Biochemist: The target is superoxide dismutase [Cu-Zn] from Sphingorhabdus: MNRKLILLLAIAPLAACKSLEKPQSKADARADMAAASLRYTDGSGIAKFLQEKGGVRGKLWLQVPRKGNYAMHVHAVGKCEGPDFSSAGPHWNPETKKHGLDNPAGPHKGDLPNIEAYSDINVVVDFFLPDVRLKGEGGMLDADGAALVIHERADDNITDPSGNSGKRIVCGVINRE

The starting minibinder is: MKKFKIDLLEFFDTEGAPDPNSALIFDEDGKKYWVLSGKEAPILVDEDGKKYRITSKPKFELAPNILTATVEFEIEEIK

Predicted starting complex, target first:
Amino acid sequence: MNRKLILLLAIAPLAACKSLEKPQSKADARADMAAASLRYTDGSGIAKFLQEKGGVRGKLWLQVPRKGNYAMHVHAVGKCEGPDFSSAGPHWNPETKKHGLDNPAGPHKGDLPNIEAYSDINVVVDFFLPDVRLKGEGGMLDADGAALVIHERADDNITDPSGNSGKRIVCGVINRE
Amino acid sequence: MKKFKIDLLEFFDTEGAPDPNSALIFDEDGKKYWVLSGKEAPILVDEDGKKYRITSKPKFELAPNILTATVEFEIEEIK
């Protein structure tokens, strides 16, 4: 009478899953990210964009001229030619929707929440672009690139074309490399 | 003016930060600092827990490879 004791323990090491998420080279690290240095007339900043499963996550460190609320949008052209930054084109709007996070006929894909500045030194804010691909066909950084733009006033979140947010005061080309 | 380095690979990293809404930066010696924003004043906190006020407008420069940036600003320790 033959009896075989087989003890098979399938243990998936948790460390291997964590290691697969960590970049192993500079090329791997840049594959899922982009960055912008924002400049000028009355402000400056730095932003990172990171591709996630459900969209693009961002973090911005921004300096603005005074406390208050400021509109922020992704614009369709990766050019920041001053003084008015018209070179950045309109809001990034590949689905041809109306402006505004509160607009039932919107939003633009490039529409983002307002930024609140309590000081004119700096703001650190996290944001998220849902259902956005950072790179590739139909992505935010397509052939025309993209720019991150800060406006002088808050976005009212409903009024075409820009939520009555006024002049573009800070602009940064979103660089993939 | 004091000069800091930004490592954009770690820009979202909040491990050890006093607040998850922070930006990690390094001085020229590699010491960690976190930039916080808040209702009363922007705060810079070092890895030893010392607090500073940022007293000038930060001046940013992104490296062409987008992996790093530099920033310069004046600070004042909060006692």
């Amino acid at each position: 009478m033959n009896r075989k004791l087989i003890l098979l323990l399938a243990i998936a090491p948790l460390a291997a899953c964590k290691s697969l998420e960590k970049p192993q080279s500079k090329a791997d690290a840049r594959a899922d990210m982009a960055a912008a240095s924002l400049r000028y007339t009355d402000g400056s900043g730095i932003a990172k964009f990171l591709q996630e499963k459900g969209g693009v996550r961002g973090k911005l460190w921004l300096q603005v001229p005074r406390k208050g609320n400021y509109a922020m949008h992704v614009h369709a052209v990766g050019k920041c030619e001053g003084p008015d930054f018209s070179s950045a084109g309109p809001h990034w709007n590949p689905e041809t929707k109306k402006h505004g996070l509160d607009n039932p006929a919107g939003p633009h894909k490039g529409d983002l929440p307002n930024i609140e500045a309590y000081s004119d030194i700096n703001v650190v804010v996290d944001f998220f672009l849902p259902d956005v691909r950072l790179k590739g066909e139909g992505g935010m950084l397509d052939a025309d690139g993209a720019a991150l733009v800060i406006h002088e006033r808050a976005d009212d979140n409903i009024t075409d074309p820009s939520g009555n947010s006024g002049k573009r005061i800070v602009c940064g080309v979103i660089n993939r490399e | 003016m004091k000069k800091f380095k930004i490592d954009l690979l770690e820009f979202f990293d909040t491990e050890g930060a006093p607040d998850p809404n922070s930006a990690l930066i390094f001085d020229e010696d590699g010491k960690k600092y976190w930039v916080l924003s808040g209702k009363e004043a922007p705060i810079l906190v070092d890895e030893d827990g010392k607090k500073y006020r940022i007293t000038s407008k930060p001046k940013f420069e992104l490296a062409p490879n987008i992996l790093t940036a530099t920033v310069e600003f004046e600070i004042e320790e909060i006692k």

All structures and binding changes here are computational predictions, not observations.

What do the binder mutations Asn65Asp and Ala69Ser do?

Structural biologist: They are predicted to be harmful. Loop residue 65 grazes target Arg30 either way, and strand residue 69 stays at the edge of target Ile46. Neither gains a firm contact, while binder Leu8 loses its backbone hydrogen bond to target Lys48. The starting design remains the incumbent.

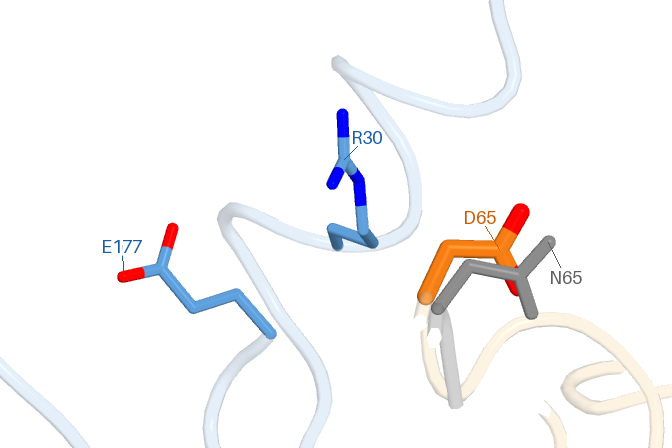
Asn65Asp near target Arg30 and Glu177, with the old side chain gray, the new one orange and target residues blue. Throughout, dashed lines are the polar contacts of just the one model drawn; the text goes by what most predictions agree on, which may be fewer bonds.

Biochemist: What about Ser37Val with Ile66Met?

Structural biologist: That pair of loop mutations is predicted to be very harmful. Valine lacks the hydroxyl that binds the backbone of target Val124. Ile66 nestles among target Arg30, Met33, Ala34 and Asn175 through Glu177, whereas flexible methionine holds only Asn175 and Glu177. Either loss could matter.

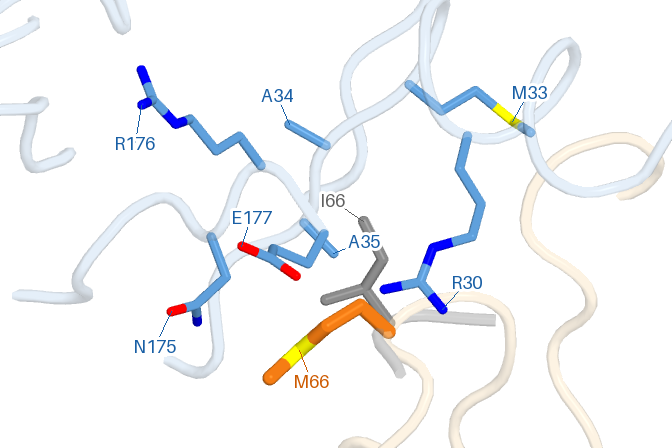
Ile66Met among target Arg30, Met33, Ala34 and Asn175 through Glu177.

Biochemist: And Val35Met with Asn65Gln?

Structural biologist: Harmful, the prediction says. Strand residue 35 rests against target Trp61 either way. The longer Gln65 hydrogen-bonds to target Arg30, but binder Ile66 loses that arginine and binder Pro58 leaves Trp61, possibly outweighing the new bond.

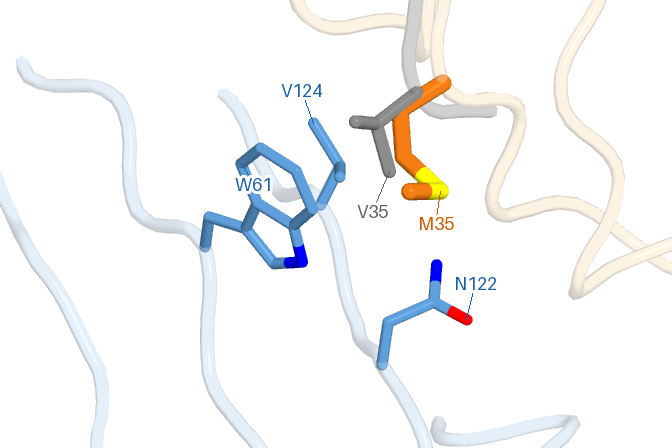
Val35Met beside target Trp61, Asn122 and Val124.

Biochemist: How does Leu67Trp fare?

Structural biologist: It is predicted to be harmful. This loop leucine lies against Lys26 and Arg30 on a target helix. Tryptophan gives up Lys26 and reaches Met33, Arg176 and Glu177. Its bulk may shift the binder, since Pro58 loses a backbone hydrogen bond to target Ser44.

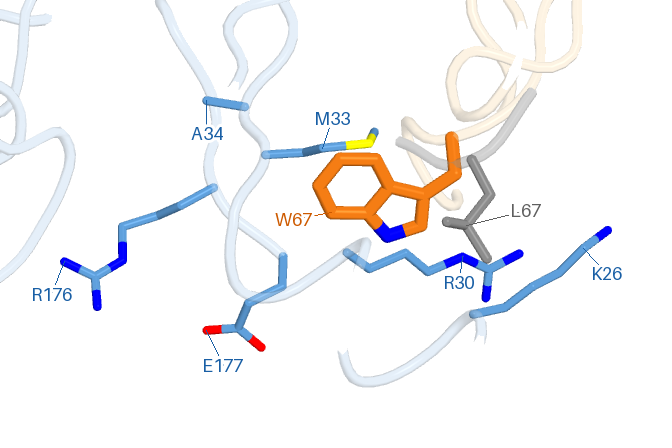
Leu67Trp near target Lys26, Arg30, Met33, Arg176 and Glu177.

Biochemist: What happens with Leu9Glu?

Structural biologist: It is predicted to be harmless, though no improvement, so leucine stays. Glutamate gives up contact with target Ala29 but keeps the loop's backbone hydrogen bond to target Lys48, suggesting the side chain matters little.

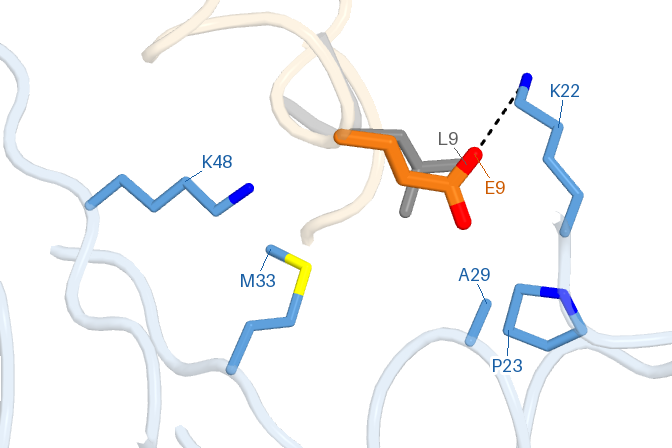
Leu9Glu near target Lys22, Pro23, Ala29 and Lys48.

Biochemist: And Pro42Asn?

Structural biologist: This mutant is predicted to be helpful and becomes the incumbent. Asparagine only brushes target Asn122, where proline sat snugly, so local contacts don't explain the gain. Removing the rigid ring may let the loop resettle. Elsewhere, binder Asn21 gains a backbone hydrogen bond to target Lys59 and contact with Asp126.

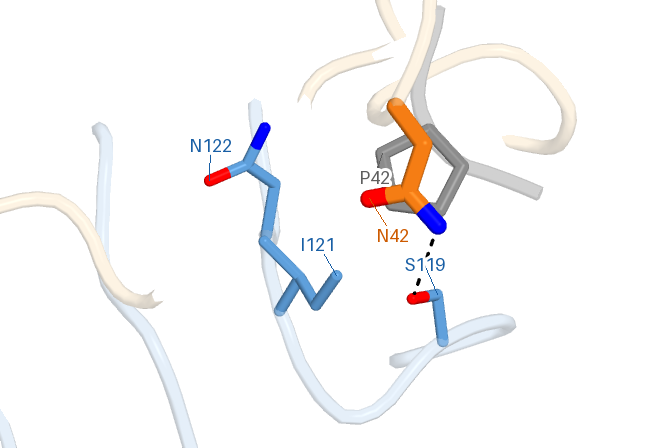
Pro42Asn beside target Ser119, Ile121 and Asn122.

Biochemist: What does Ile6Pro do?

Structural biologist: The prediction is that it's very harmful. In the binder's first strand, Ile6 touches target Ile46. Proline instead makes a backbone hydrogen bond to target Lys48, while binder Leu8 loses both residues. Lacking an amide hydrogen, proline probably distorts the strand.

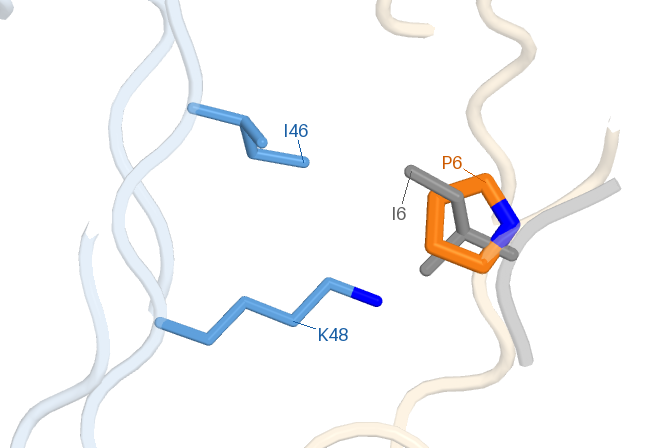
Ile6Pro beside target Ile46 and Lys48.

Biochemist: How about Asn21Glu with Phe60Val?

Structural biologist: Together they are predicted to be harmful. Glu21 keeps the loop's backbone bond to target Lys59 but brings negative charge close to target Asp126. On its strand, Phe60 covers target Ser44, Gly45, Ile46 and Trp61; the smaller valine covers only Ile46, though its backbone still binds Ser44. Repulsion and lost packing are both plausible causes.

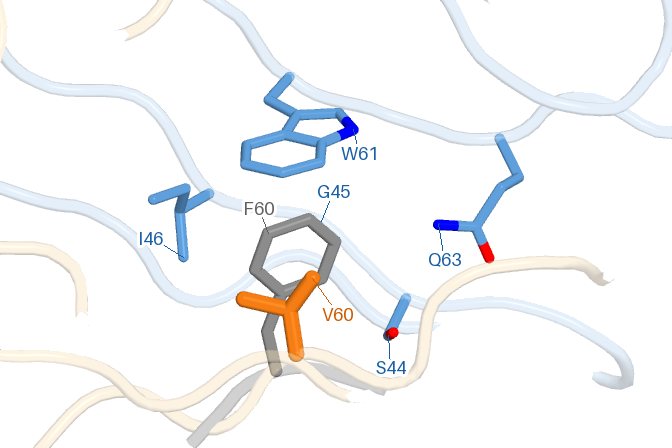
Phe60Val near target Ser44, Gly45, Ile46, Trp61 and Gln63.

Biochemist: And Ser37Tyr with Val71Met?

Structural biologist: Those are predicted to be very harmful. Strand residue 71 keeps its contact with target Trp61. Tyrosine extends beyond serine's partner, target Val124, to Val125 and Asp126, and hydrogen-bonds to Lys59. Binder Asn21 loses Lys59 and Asp126, so the ring may be displacing it.

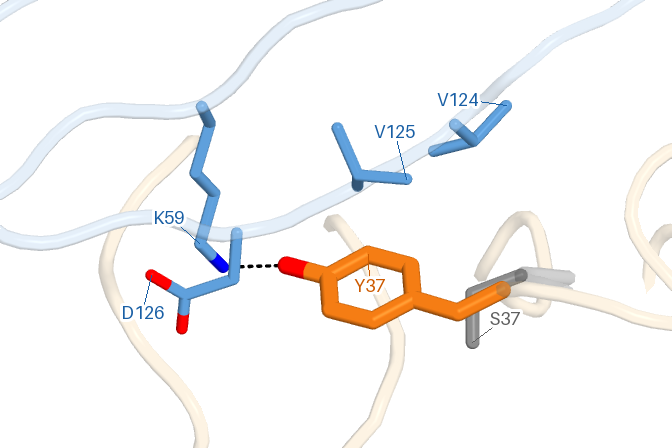
Ser37Tyr beside target Lys59, Val124, Val125 and Asp126.

Biochemist: What comes of Lys32Ser with Asn65Leu?

Structural biologist: The combination is predicted to be harmful. Strand residue 32 has no stable target contact in either form. Leu65 settles against target Arg30, but binder Ile66 loses target Arg176 and binder Leu8 loses target Ile46. The contacts don't reveal which mutation is responsible.

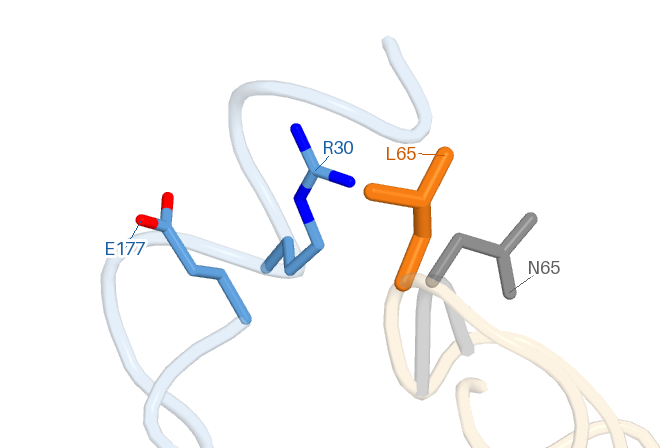
Asn65Leu near target Arg30 and Glu177.

Biochemist: And Ser22Ala with Asn65Asp?

Structural biologist: This pair is predicted to be helpful, and both join Asn42 in the new incumbent. Loop residue 22 binds target Lys59 through its backbone, which alanine preserves. Residue 65 goes from grazing target Arg30 to a salt bridge with target Lys26. That bridge is absent from the earlier Asp65 mutant, so it apparently depends on the surrounding sequence.

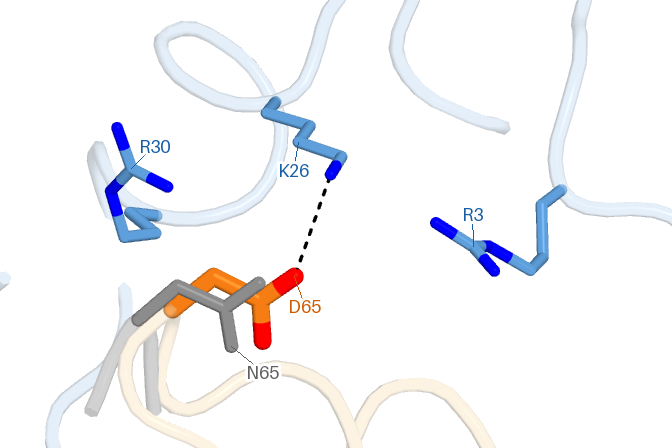
Asn65Asp near target Arg3, Lys26 and Arg30.

Biochemist: What does Asp65Ala do by itself?

Structural biologist: It is predicted to be very harmful. Alanine loses the bridge to target Lys26 and makes no lasting contact, while neighboring binder Ile66 slips off target Arg30. This isolates the aspartate's importance, probably as an anchor for the loop.

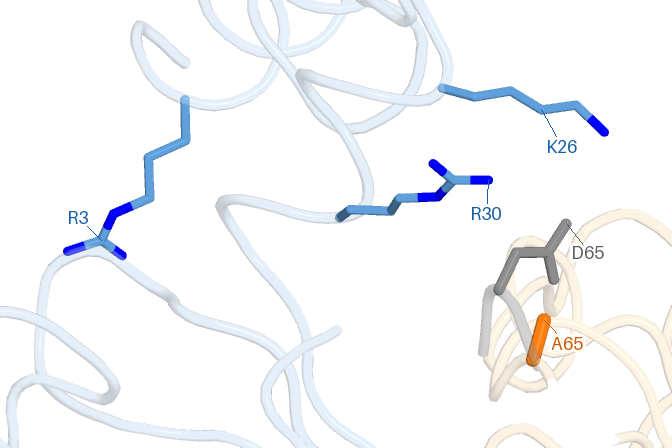
Asp65Ala near target Arg3, Lys26 and Arg30.

Biochemist: And Ile6Thr with Asp65Glu?

Structural biologist: Very harmful, as predicted by the model. Thr6 trades a glancing contact with target Ile46 for a hydrogen bond to Lys48, and binder Leu8 loses its own bond there. Glu65 keeps the charge but swaps the bridge to target Lys26 for a backbone bond to Arg30. Length may matter as well as charge, though the threonine could share the blame.

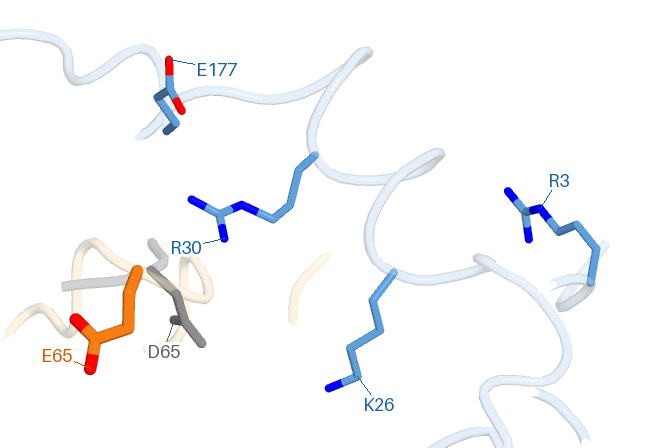
Asp65Glu near target Arg3, Lys26, Arg30 and Glu177.

Biochemist: How does Phe60Glu fare?

Structural biologist: It is predicted to be harmful. Glutamate adds hydrogen bonds to target Ser44 and Gln63 but abandons Ile46 and Trp61. Valine also loses Trp61, so this patch seems to prefer a broad hydrophobic ring.

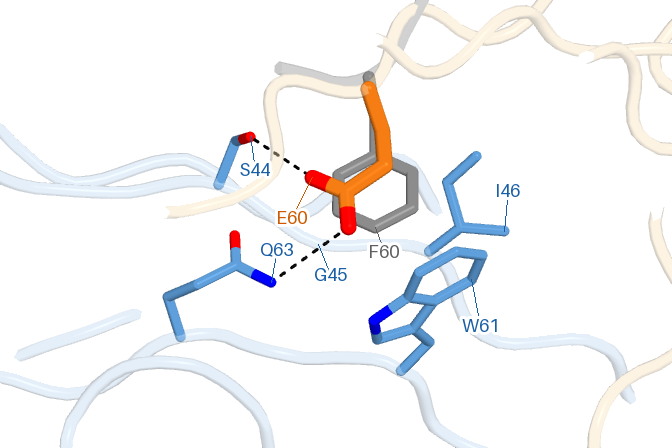
Phe60Glu near target Ser44, Gly45, Ile46, Trp61 and Gln63.

Biochemist: What about Asp65Trp with Ile66Trp?

Structural biologist: The double mutant is predicted to be very harmful. Trp65 replaces the bridge to target Lys26 with a backbone bond to Arg30. Trp66 gains target Ala35 and a hydrogen bond to Glu177's backbone but loses Arg30 and Arg176. Given the alanine result, removing aspartate could be enough to explain it.

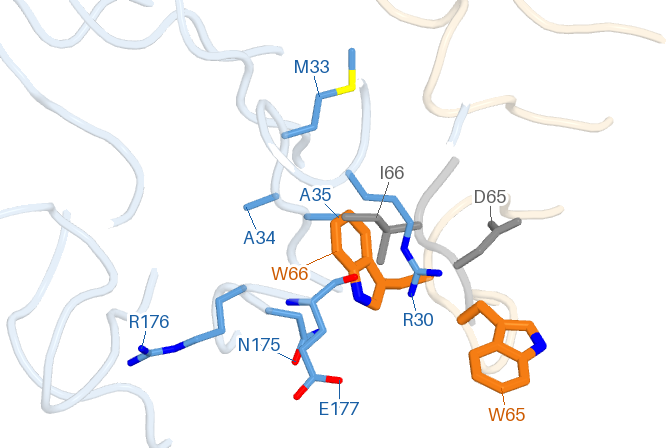
Ile66Trp and Asp65Trp near target Arg30, Met33 through Ala35 and Asn175 through Glu177.

Biochemist: And Phe26Leu with Asn42Leu?

Structural biologist: They are predicted to be harmful. Binder strand residue 26 makes no consistent target contact either way. In the incumbent, Asn42 hydrogen-bonds to target Asp120; leucine binds it only through the backbone and leans on target Trp61, Asn122 and Val124. The cost could lie in that lost polar side chain or within the binder's fold.

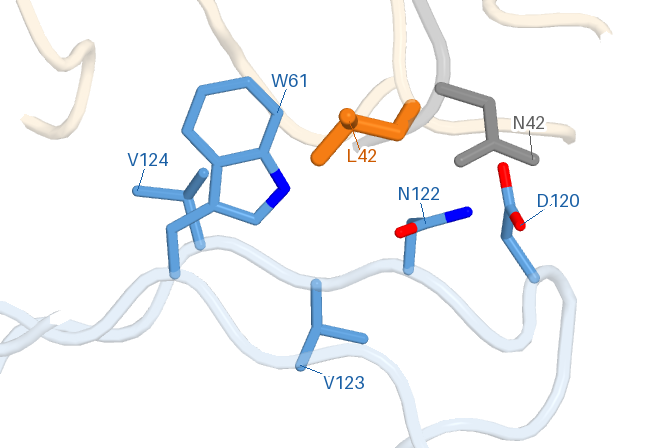
Asn42Leu near target Trp61, Asp120, Asn122, Val123 and Val124.

Biochemist: Which design is best overall?

Structural biologist: The incumbent carrying Ser22Ala, Pro42Asn and Asn65Asp, which is predicted to be far better than the start, with a confidently modelled interface: MKKFKIDLLEFFDTEGAPDPNAALIFDEDGKKYWVLSGKEANILVDEDGKKYRITSKPKFELAPDILTATVEFEIEEIK

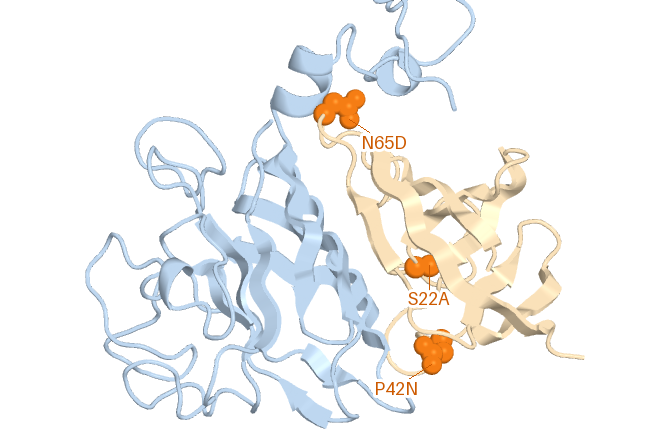
The final complex, with the target pale blue, the binder pale orange and side chains that differ from the start as orange spheres.

Biochemist: So what does this target want from a binder?

Structural biologist: The predictions favor hydrophobic cover for target Trp61, supplied by binder Ile25, Val35, Pro58, Val71, Phe73 and especially the ring of Phe60. Binder Phe11 and Phe12 lie against target Lys48 and Lys59, with backbone hydrogen bonds to those lysines alongside. The binder's loops do best with aspartate at 65 facing target Lys26, medium-sized aliphatic side chains at 66 and 67, asparagine at 42 near target Asp120, and small residues at 22 and 37, while position 9 tolerates glutamate.

They disfavor proline at 6, tryptophan at 67, and losing the ring at 60 or the aspartate at 65. Bulk at 37 and an acid beside target Asp126 are also suspect, though seen only in double mutants. New contacts often fail to pay when established ones are lost.